User: The target is a Surface-adhesin protein E-like domain-containing protein from a Sphingomonadales bacterium.

Target sequence: MPLLLAISALISAPIAADPRWHRIAGDEYSVFYVEASTIRNEGGIRTAMTLTANAQPSDSGAYNIIVAVEYNCAAGSYRDMLFNYLDNDGNVLRKEEAQSGPAFRTPKPGSFNDLMMRFVCSGEGGTRVDEPLGDADSWFASH

Starting nanobody, numbered sequentially along the chain: QVQLQESGGGLVQPGGSLRLSCAASGTLSSIFELGWYRQAPGKERELVASIFGYSFADYAESVEGRFTISRDNVKNTLYLQMNSLKPEDTAMYYCRDRGENSWGQGTQVTVSS

Structure prediction before any mutation:
Amino acid sequence: MPLLLAISALISAPIAADPRWHRIAGDEYSVFYVEASTIRNEGGIRTAMTLTANAQPSDSGAYNIIVAVEYNCAAGSYRDMLFNYLDNDGNVLRKEEAQSGPAFRTPKPGSFNDLMMRFVCSGEGGTRVDEPLGDADSWFASH
Amino acid sequence: QVQLQESGGGLVQPGGSLRLSCAASGTLSSIFELGWYRQAPGKERELVASIFGYSFADYAESVEGRFTISRDNVKNTLYLQMNSLKPEDTAMYYCRDRGENSWGQGTQVTVSS
Repeated sequence: MPLLLAISALISAPIAADPRWHRIAGDEYSVFYVEASTIRNEGGIRTAMTLTANAQPSDSGAYNIIVAVEYNCAAGSYRDMLFNYLDNDGNVLRKEEAQSGPAFRTPKPGSFNDLMMRFVCSGEGGTRVDEPLGDADSWFASH
Repeated sequence: QVQLQESGGGLVQPGGSLRLSCAASGTLSSIFELGWYRQAPGKERELVASIFGYSFADYAESVEGRFTISRDNVKNTLYLQMNSLKPEDTAMYYCRDRGENSWGQGTQVTVSS
């Protein structure tokens, strides 16, 4: 089988020349972003690059995680496909692929998963930000 | 939507082991924290172990080296292996799927002679 075009392209593609990061949701532990210029439609599935920034209240070495996500917007479901774990400087420390055939999941209404899906599928919510790691620092300082 | 049910708690002597399980009715989140929390009587609930994605785990200092968090995506189950148990590990243990803001009802672990 040839490659998974949209997902492989997201993980392997160069960084977009004019990225459009949006903060979607967060709490005192994590804040979540979507890079809107990466949203692509393929056969009823939208794919997007997302980023989770983690607060570091301990010495655990919090990671920022870029995730390629597939959204079935008609069904209201999603699945996570590829993970890049980043250090604080944005270098990829580790990559992880979803195990074969992950099931799509319907998020609980109002959950972080739901809010992410609403943004990717319908453009609902989100706040444009210049750069997500700097934005996350400001978020954690005030939350 | 995810509903969570813990099991595997019980009474155990110091130095013993228990394995907690958290069965999910739906697929567990993979980019948000899946975690085990505990609450002893009169104390605030505290995070014990976290897992992000499928394999990135982090632990509270008080349990590091003794506890291991893991997940089984086929069974849709989160685990906490607890070894070298101490009386201060006595608490109600809860699993959580942060992405869904879902909590289990808890399972009691009691470590006493």

All structures and binding outcomes here are computed, and none comes from an experiment. What does the nanobody mutation S30T do?

Expert: S30, in CDR1, hydrogen-bonds to the target's D80 and rests against D80 and F83. With threonine, predicted binding is much weaker, and no reliable pose emerges. The hydroxyl survives the swap, so the added methyl may fit poorly in this arrangement of the loop. The start remains the working design.

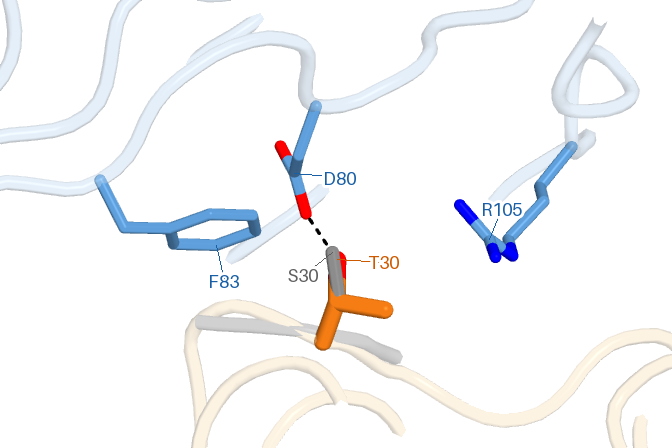
S30T near the target's D80, F83 and R105, with the old side chain gray, the new one orange and target residues blue. In every panel, a dashed line is a polar contact in that particular model; the description keeps to bonds found in a majority of the models.

User: What about F56L?

Expert: F56, in CDR2, lies against the target's Y85. The leucine design is predicted to bind worse, so F56 stays. Leucine still reaches Y85, but a branched aliphatic side chain probably covers the tyrosine less well than a flat ring does.

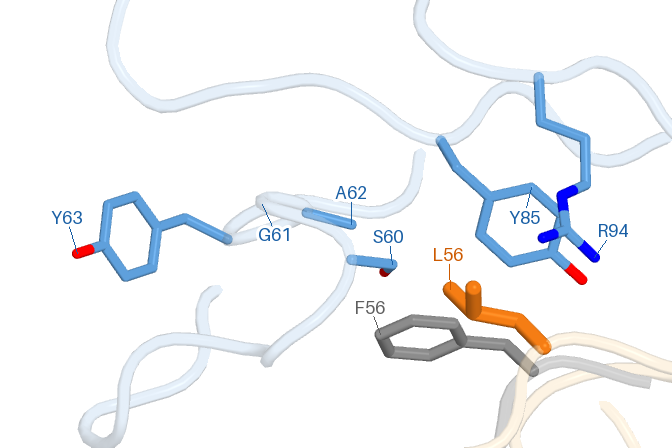
F56L with the target's Y63, Y85 and R94.

User: How do L28W and E100L fare together?

Expert: L28, in CDR1, only grazes the target's R105. E100, in CDR3, forms a salt bridge with R105, touches P107, and hydrogen-bonds to N113 and the K108 backbone. The calculation strongly disfavors the pair and cannot place the nanobody with confidence. Leucine cannot make glutamate's polar bonds, a plausible cause, though the bulky tryptophan may contribute. Neither is kept.

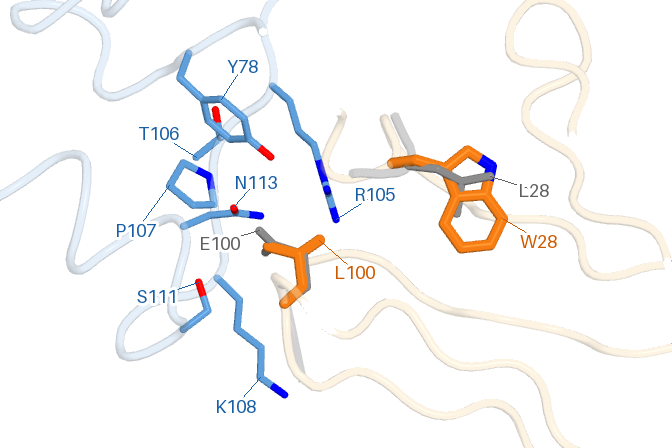
L28W and E100L beside the target's R105, P107, K108 and N113.

User: And I31F with G99S?

Expert: I31, in CDR1, sits against the target's V67 and D80, while the backbone of G99, in CDR3, hydrogen-bonds to S111, F112 and N113. This combination is computed to be highly unfavorable and is dropped. Its pose is uncertain. Phenylalanine could crowd the isoleucine's site, or serine could disturb a close backbone approach, and the two effects cannot be separated.

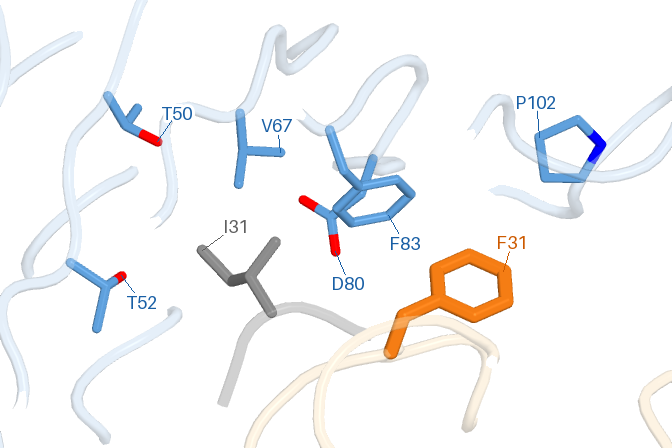
I31F near the target's V67, D80 and F83.

User: What happens with F52N?

Expert: F52, in CDR2, leans on the target's N54 and I65. Asparagine is predicted to bind far worse, so the working design is unchanged. N52 hydrogen-bonds to the target's Y85, but the nanobody shifts, and its S30 leaves the target's D80 and F83. New contacts, including a salt bridge from the nanobody's R96 to the target's D27, apparently do not make up for losing a large hydrophobic anchor.

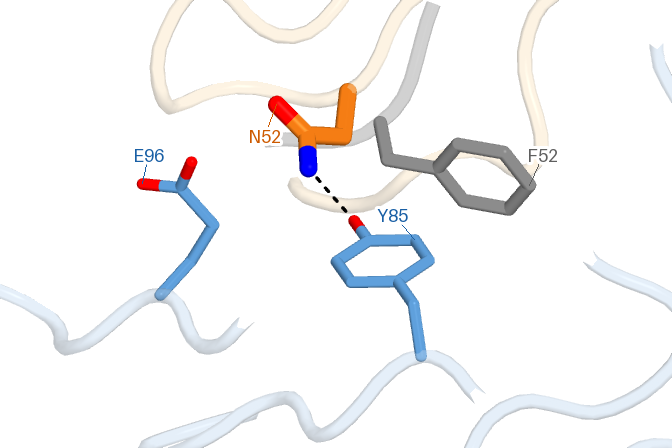
F52N with the target's Y85 and E96.

User: What does S102P do?

Expert: S102, at the end of CDR3, has no lasting contact with the target. Predicted binding is much weaker with proline, which yields no dependable pose and is set aside. Contacts do not explain this. Proline restricts the backbone and removes its amide hydrogen, so it may distort the loop carrying G99 and E100.

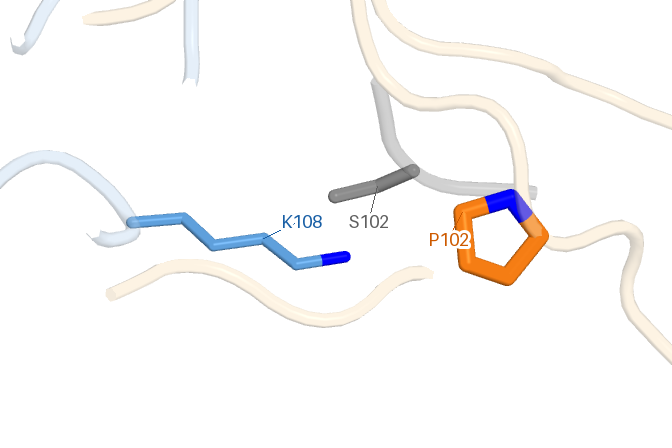
S102P and the target's K108.

User: How about F56S?

Expert: This replaces the ring that lies against the target's Y85. The calculation heavily disfavors it and finds no clear docking position, so F56 stays. The penalty exceeds leucine's, which suggests that a small polar side chain gives up hydrophobic contact that leucine partly preserves.

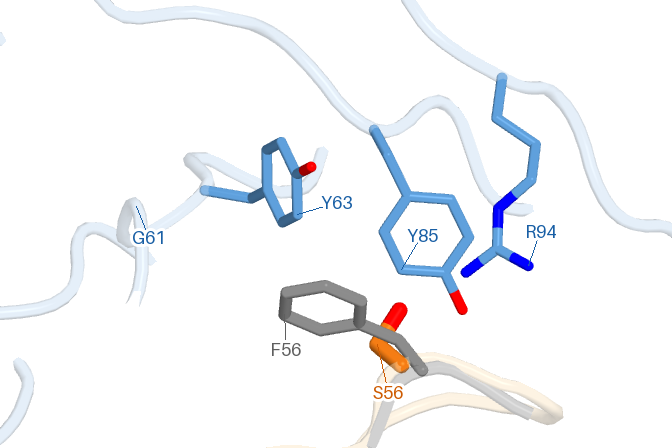
F56S beside the target's Y63, Y85 and R94.

User: What comes of F32L with A57T?

Expert: The nanobody's F32, in CDR1, nestles against the target's F32, F112 and N113. A57, in CDR2, makes no steady contact. Predicted binding is stronger, and this becomes the working design.

L32 lies against a different patch, the target's D80 and F83, while T57 still has no stable partner. The nanobody's S30 now touches the target's R105, its E33 hydrogen-bonds to T52, and its framework Y37 meets Y29. Its T27 and S29 lose their bonds to R105. The smaller leucine may let CDR1 settle differently, but neither mutation is tested alone, so the credit belongs to the pair.

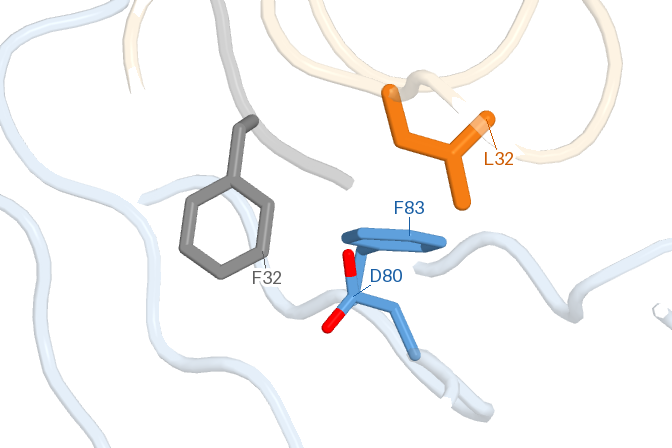
F32L with the target's D80 and F83.

User: From that design, what do G53N and F56T do?

Expert: G53, in CDR2, just brushes the target's Y85 and E96, and F56 now touches A62, Y85 and R94. The design is predicted to bind much worse and is discarded. No trustworthy pose results. Losing the ring fits the earlier results at 56, and asparagine may also crowd the space that glycine leaves open.

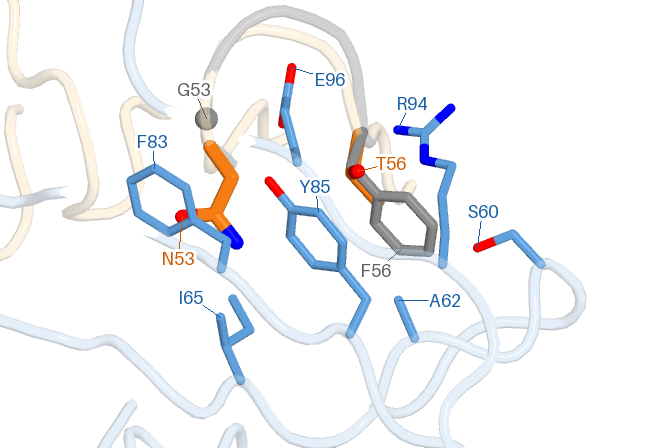
G53N and F56T among the target's A62, Y85, R94 and E96.

User: What about E100Q?

Expert: In the working design, E100 touches the target's P107 and hydrogen-bonds to K108 and N113. Glutamine is computed to be very unfavorable, so E100 stays. Q100 keeps a bond to the K108 backbone but loses N113 and P107, and the nanobody's L32 leaves the target's D80 and F83. Since the two side chains are similar in size, the carboxylate itself probably matters, both as a hydrogen-bond acceptor and as a negative charge near R105 and K108.

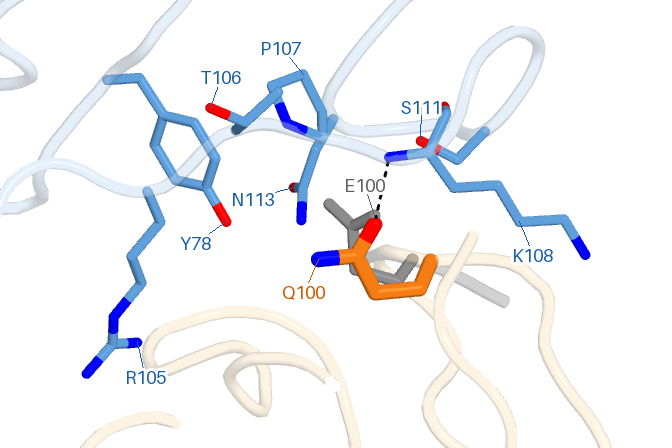
E100Q with the target's R105, P107, K108 and N113.

User: And G53L together with F56G?

Expert: G53 skims the target's Y85 and E96, and F56 lies against A62, Y85 and R94. Predicted binding is far weaker, with no settled pose, and both mutations are dropped. Removing the ring could be enough to explain this, so the cost of leucine at 53 is unknown.

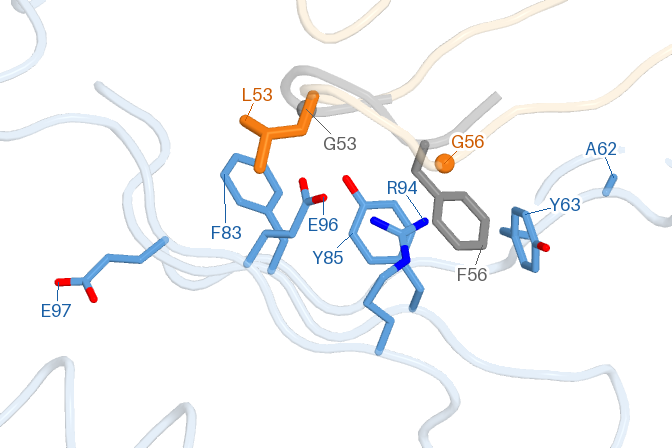
G53L and F56G near the target's A62, Y85, R94 and E96.

User: How does a design with G53D and R96E do?

Expert: G53 sits near the target's Y85 and E96, and the nanobody's R96 forms a salt bridge with the target's D27. The pair is strongly disfavored by the calculation and is not kept. The pose is unresolved, but charge repulsion is a reasonable guess, since each mutation puts an acid near a target acid. Either or both could be responsible.

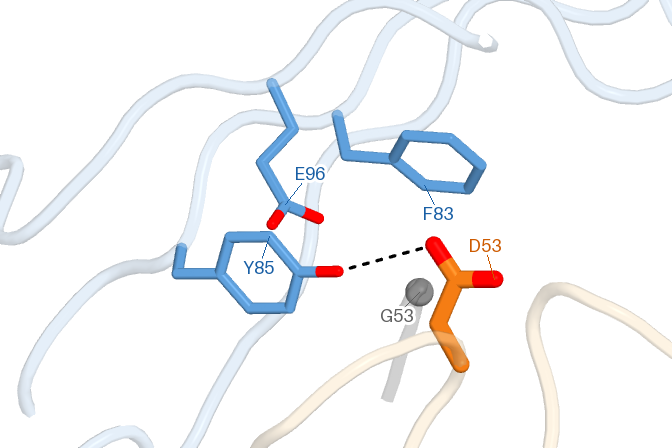
G53D beside the target's F83, Y85 and E96.

User: What does E100L do by itself?

Expert: It replaces the glutamate that touches the target's P107 and bonds to K108 and N113. The design is predicted to bind far worse and has no convincing pose, so E100 remains. Here the penalty appears without L28W. Taken with the glutamine result, it suggests that this polar site needs a charged acceptor, which hydrophobic bulk cannot replace.

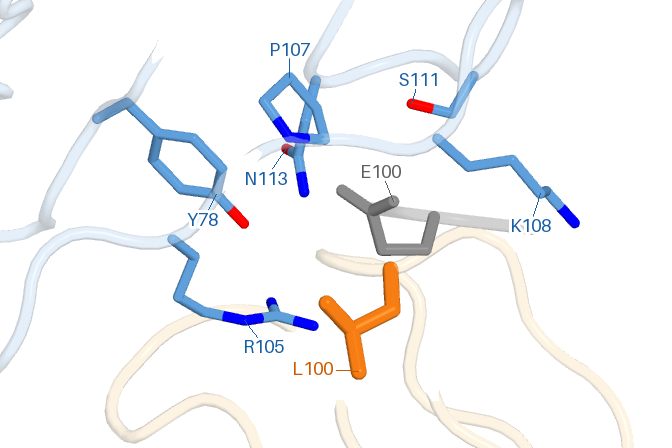
E100L with the target's R105, P107, K108 and N113.

User: What about S55G?

Expert: S55, in CDR2, hydrogen-bonds to the target's R94. Glycine makes predicted binding much weaker and is left out. G55 hardly reaches R94, and backbone hydrogen bonds also disappear from the nanobody's F52 to the target's Y85 and from its E100 to K108. Losing the hydroxyl while making the loop more flexible may loosen the wider interface.

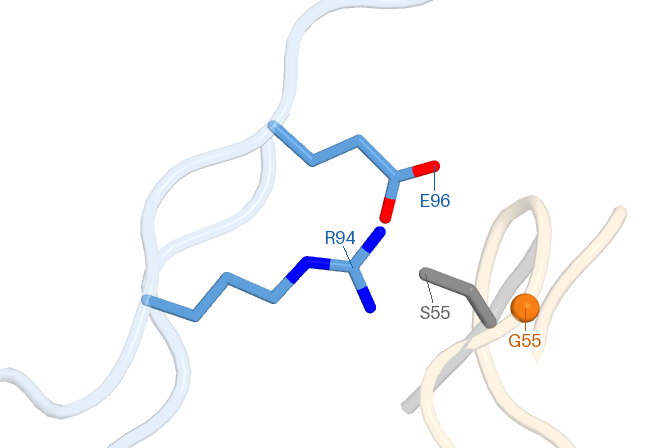
S55G with the target's R94 and E96.

User: What does S30T do in the current working design?

Expert: Here S30 rests on the target's R105, whereas at the start it bonded to D80. The mutation is favored by the calculation and joins the working design.

T30 touches both A103 and R105 on the target. Farther away, the nanobody's L47 and D58 gain contact with the target's P57, and its E64 no longer sits close to the like-charged target D59. The methyl that may have been awkward beside D80 seems to find useful contact here. The same mutation thus has opposite predicted effects before and after F32L and A57T.

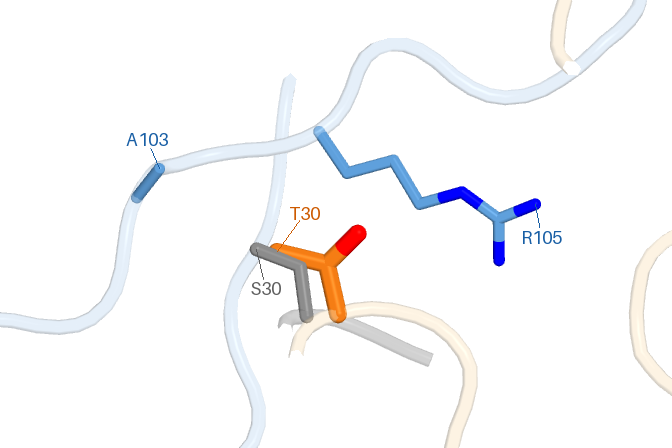
S30T with the target's A103 and R105.

User: What happens with F56S and D58S?

Expert: F56 now lies against the target's Y63 and Y85, and D58, also in CDR2, touches Q56, P57 and Y63. This design is predicted to bind worse, and neither mutation carries forward. The new S56 retains only Y85, while the nanobody's S58 hydrogen-bonds to the backbone of the target's P57. The nanobody's T57 gains bonds to the target's D59, but its L47 and A60 lose P57. Those new bonds may soften the loss of the ring, though both the background and the second mutation differ from the earlier F56S design.

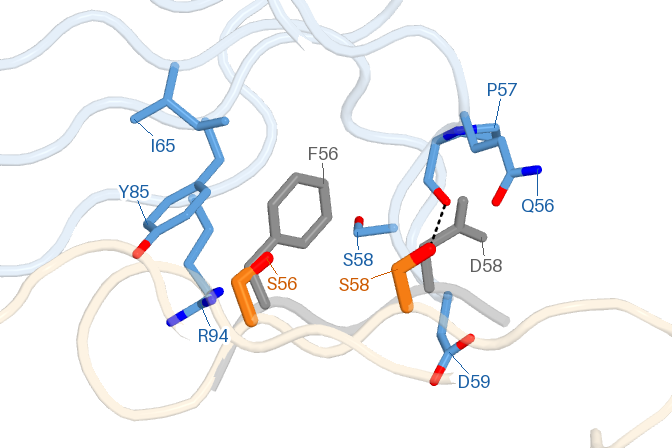
F56S and D58S near the target's Q56, P57, D59 and Y85.

User: And Y54D with D58S?

Expert: Y54, in CDR2, lies along the target's E96 and A98, and its backbone hydrogen-bonds to E96. D58 touches Q56, P57 and Y63. The pair is computed to be highly unfavorable, so the working design stands. D54 ends up near the like-charged E96, and the nanobody's S58 touches the target's S58. The pose shifts, and the nanobody's L32 leaves the target's F83. Repulsion and the missing ring at 54 are plausible causes, but D58S may share the blame.

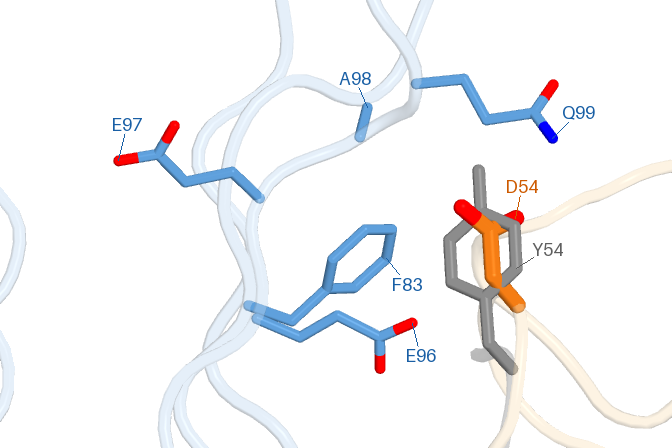
Y54D with the target's F83, E96 and A98.

User: How about Y54D with S55G?

Expert: Y54 rests on the target's E96 and A98, and S55 now hydrogen-bonds to E96 as well. Predicted binding is far weaker, and the pair is dropped. The calculation gives no reliable placement. Together the mutations remove a ring and a hydrogen-bonding hydroxyl and bring an acid toward E96. S55G alone is already costly in the earlier working design, so the share due to Y54D is unclear.

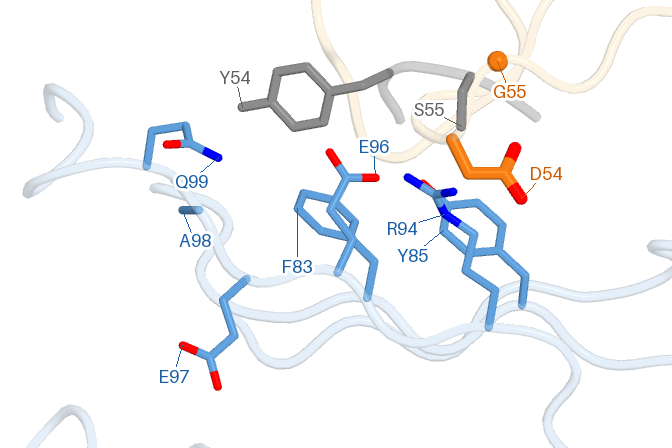
Y54D and S55G beside the target's R94, E96 and A98.

User: Which design is best overall?

Expert: The one carrying S30T, F32L and A57T. It is predicted to bind far better than the start, and its modelled interface is confident.

Its sequence is: QVQLQESGGGLVQPGGSLRLSCAASGTLSTILELGWYRQAPGKERELVASIFGYSFTDYAESVEGRFTISRDNVKNTLYLQMNSLKPEDTAMYYCRDRGENSWGQGTQVTVSS

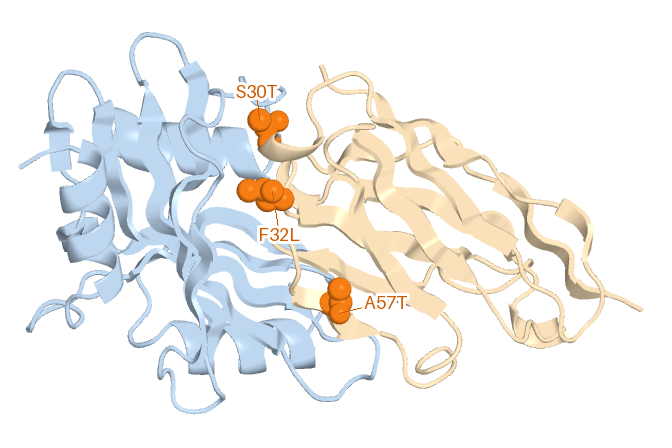
The whole final complex, with the target pale blue, the nanobody pale orange and the side chains that differ from the start as orange spheres.

User: What does this target want from a binder?

Expert: The predictions favor large hydrophobic side chains in CDR2, with F52 against the target's T52, I65, V67 and F83, and the F56 ring against Y63 and Y85. Beside the target's E96, they favor the hydroxyl of S55 and appear to favor an aromatic at 54 and glycine at 53, although those two are changed only in pairs.

CDR3 supplies polar anchors. The predictions favor glutamate at 100, bonding to the target's N113 and K108 backbone. The best design also keeps G99 against the backbone of the target's F112 and N113, and salt bridges from the nanobody's R96 and D97 to the target's D27 and R105, respectively. In CDR1, leucine at 32, introduced with T57, lies on the target's F83. Threonine at 30 is favored only in that background, where it reaches the target's A103 and R105.

The predictions argue against shrinking the rings at 52 and 56, removing the charge at 100 or the hydroxyl at 55, putting proline at 102 and, less certainly, placing acids near the target's E96 or D27.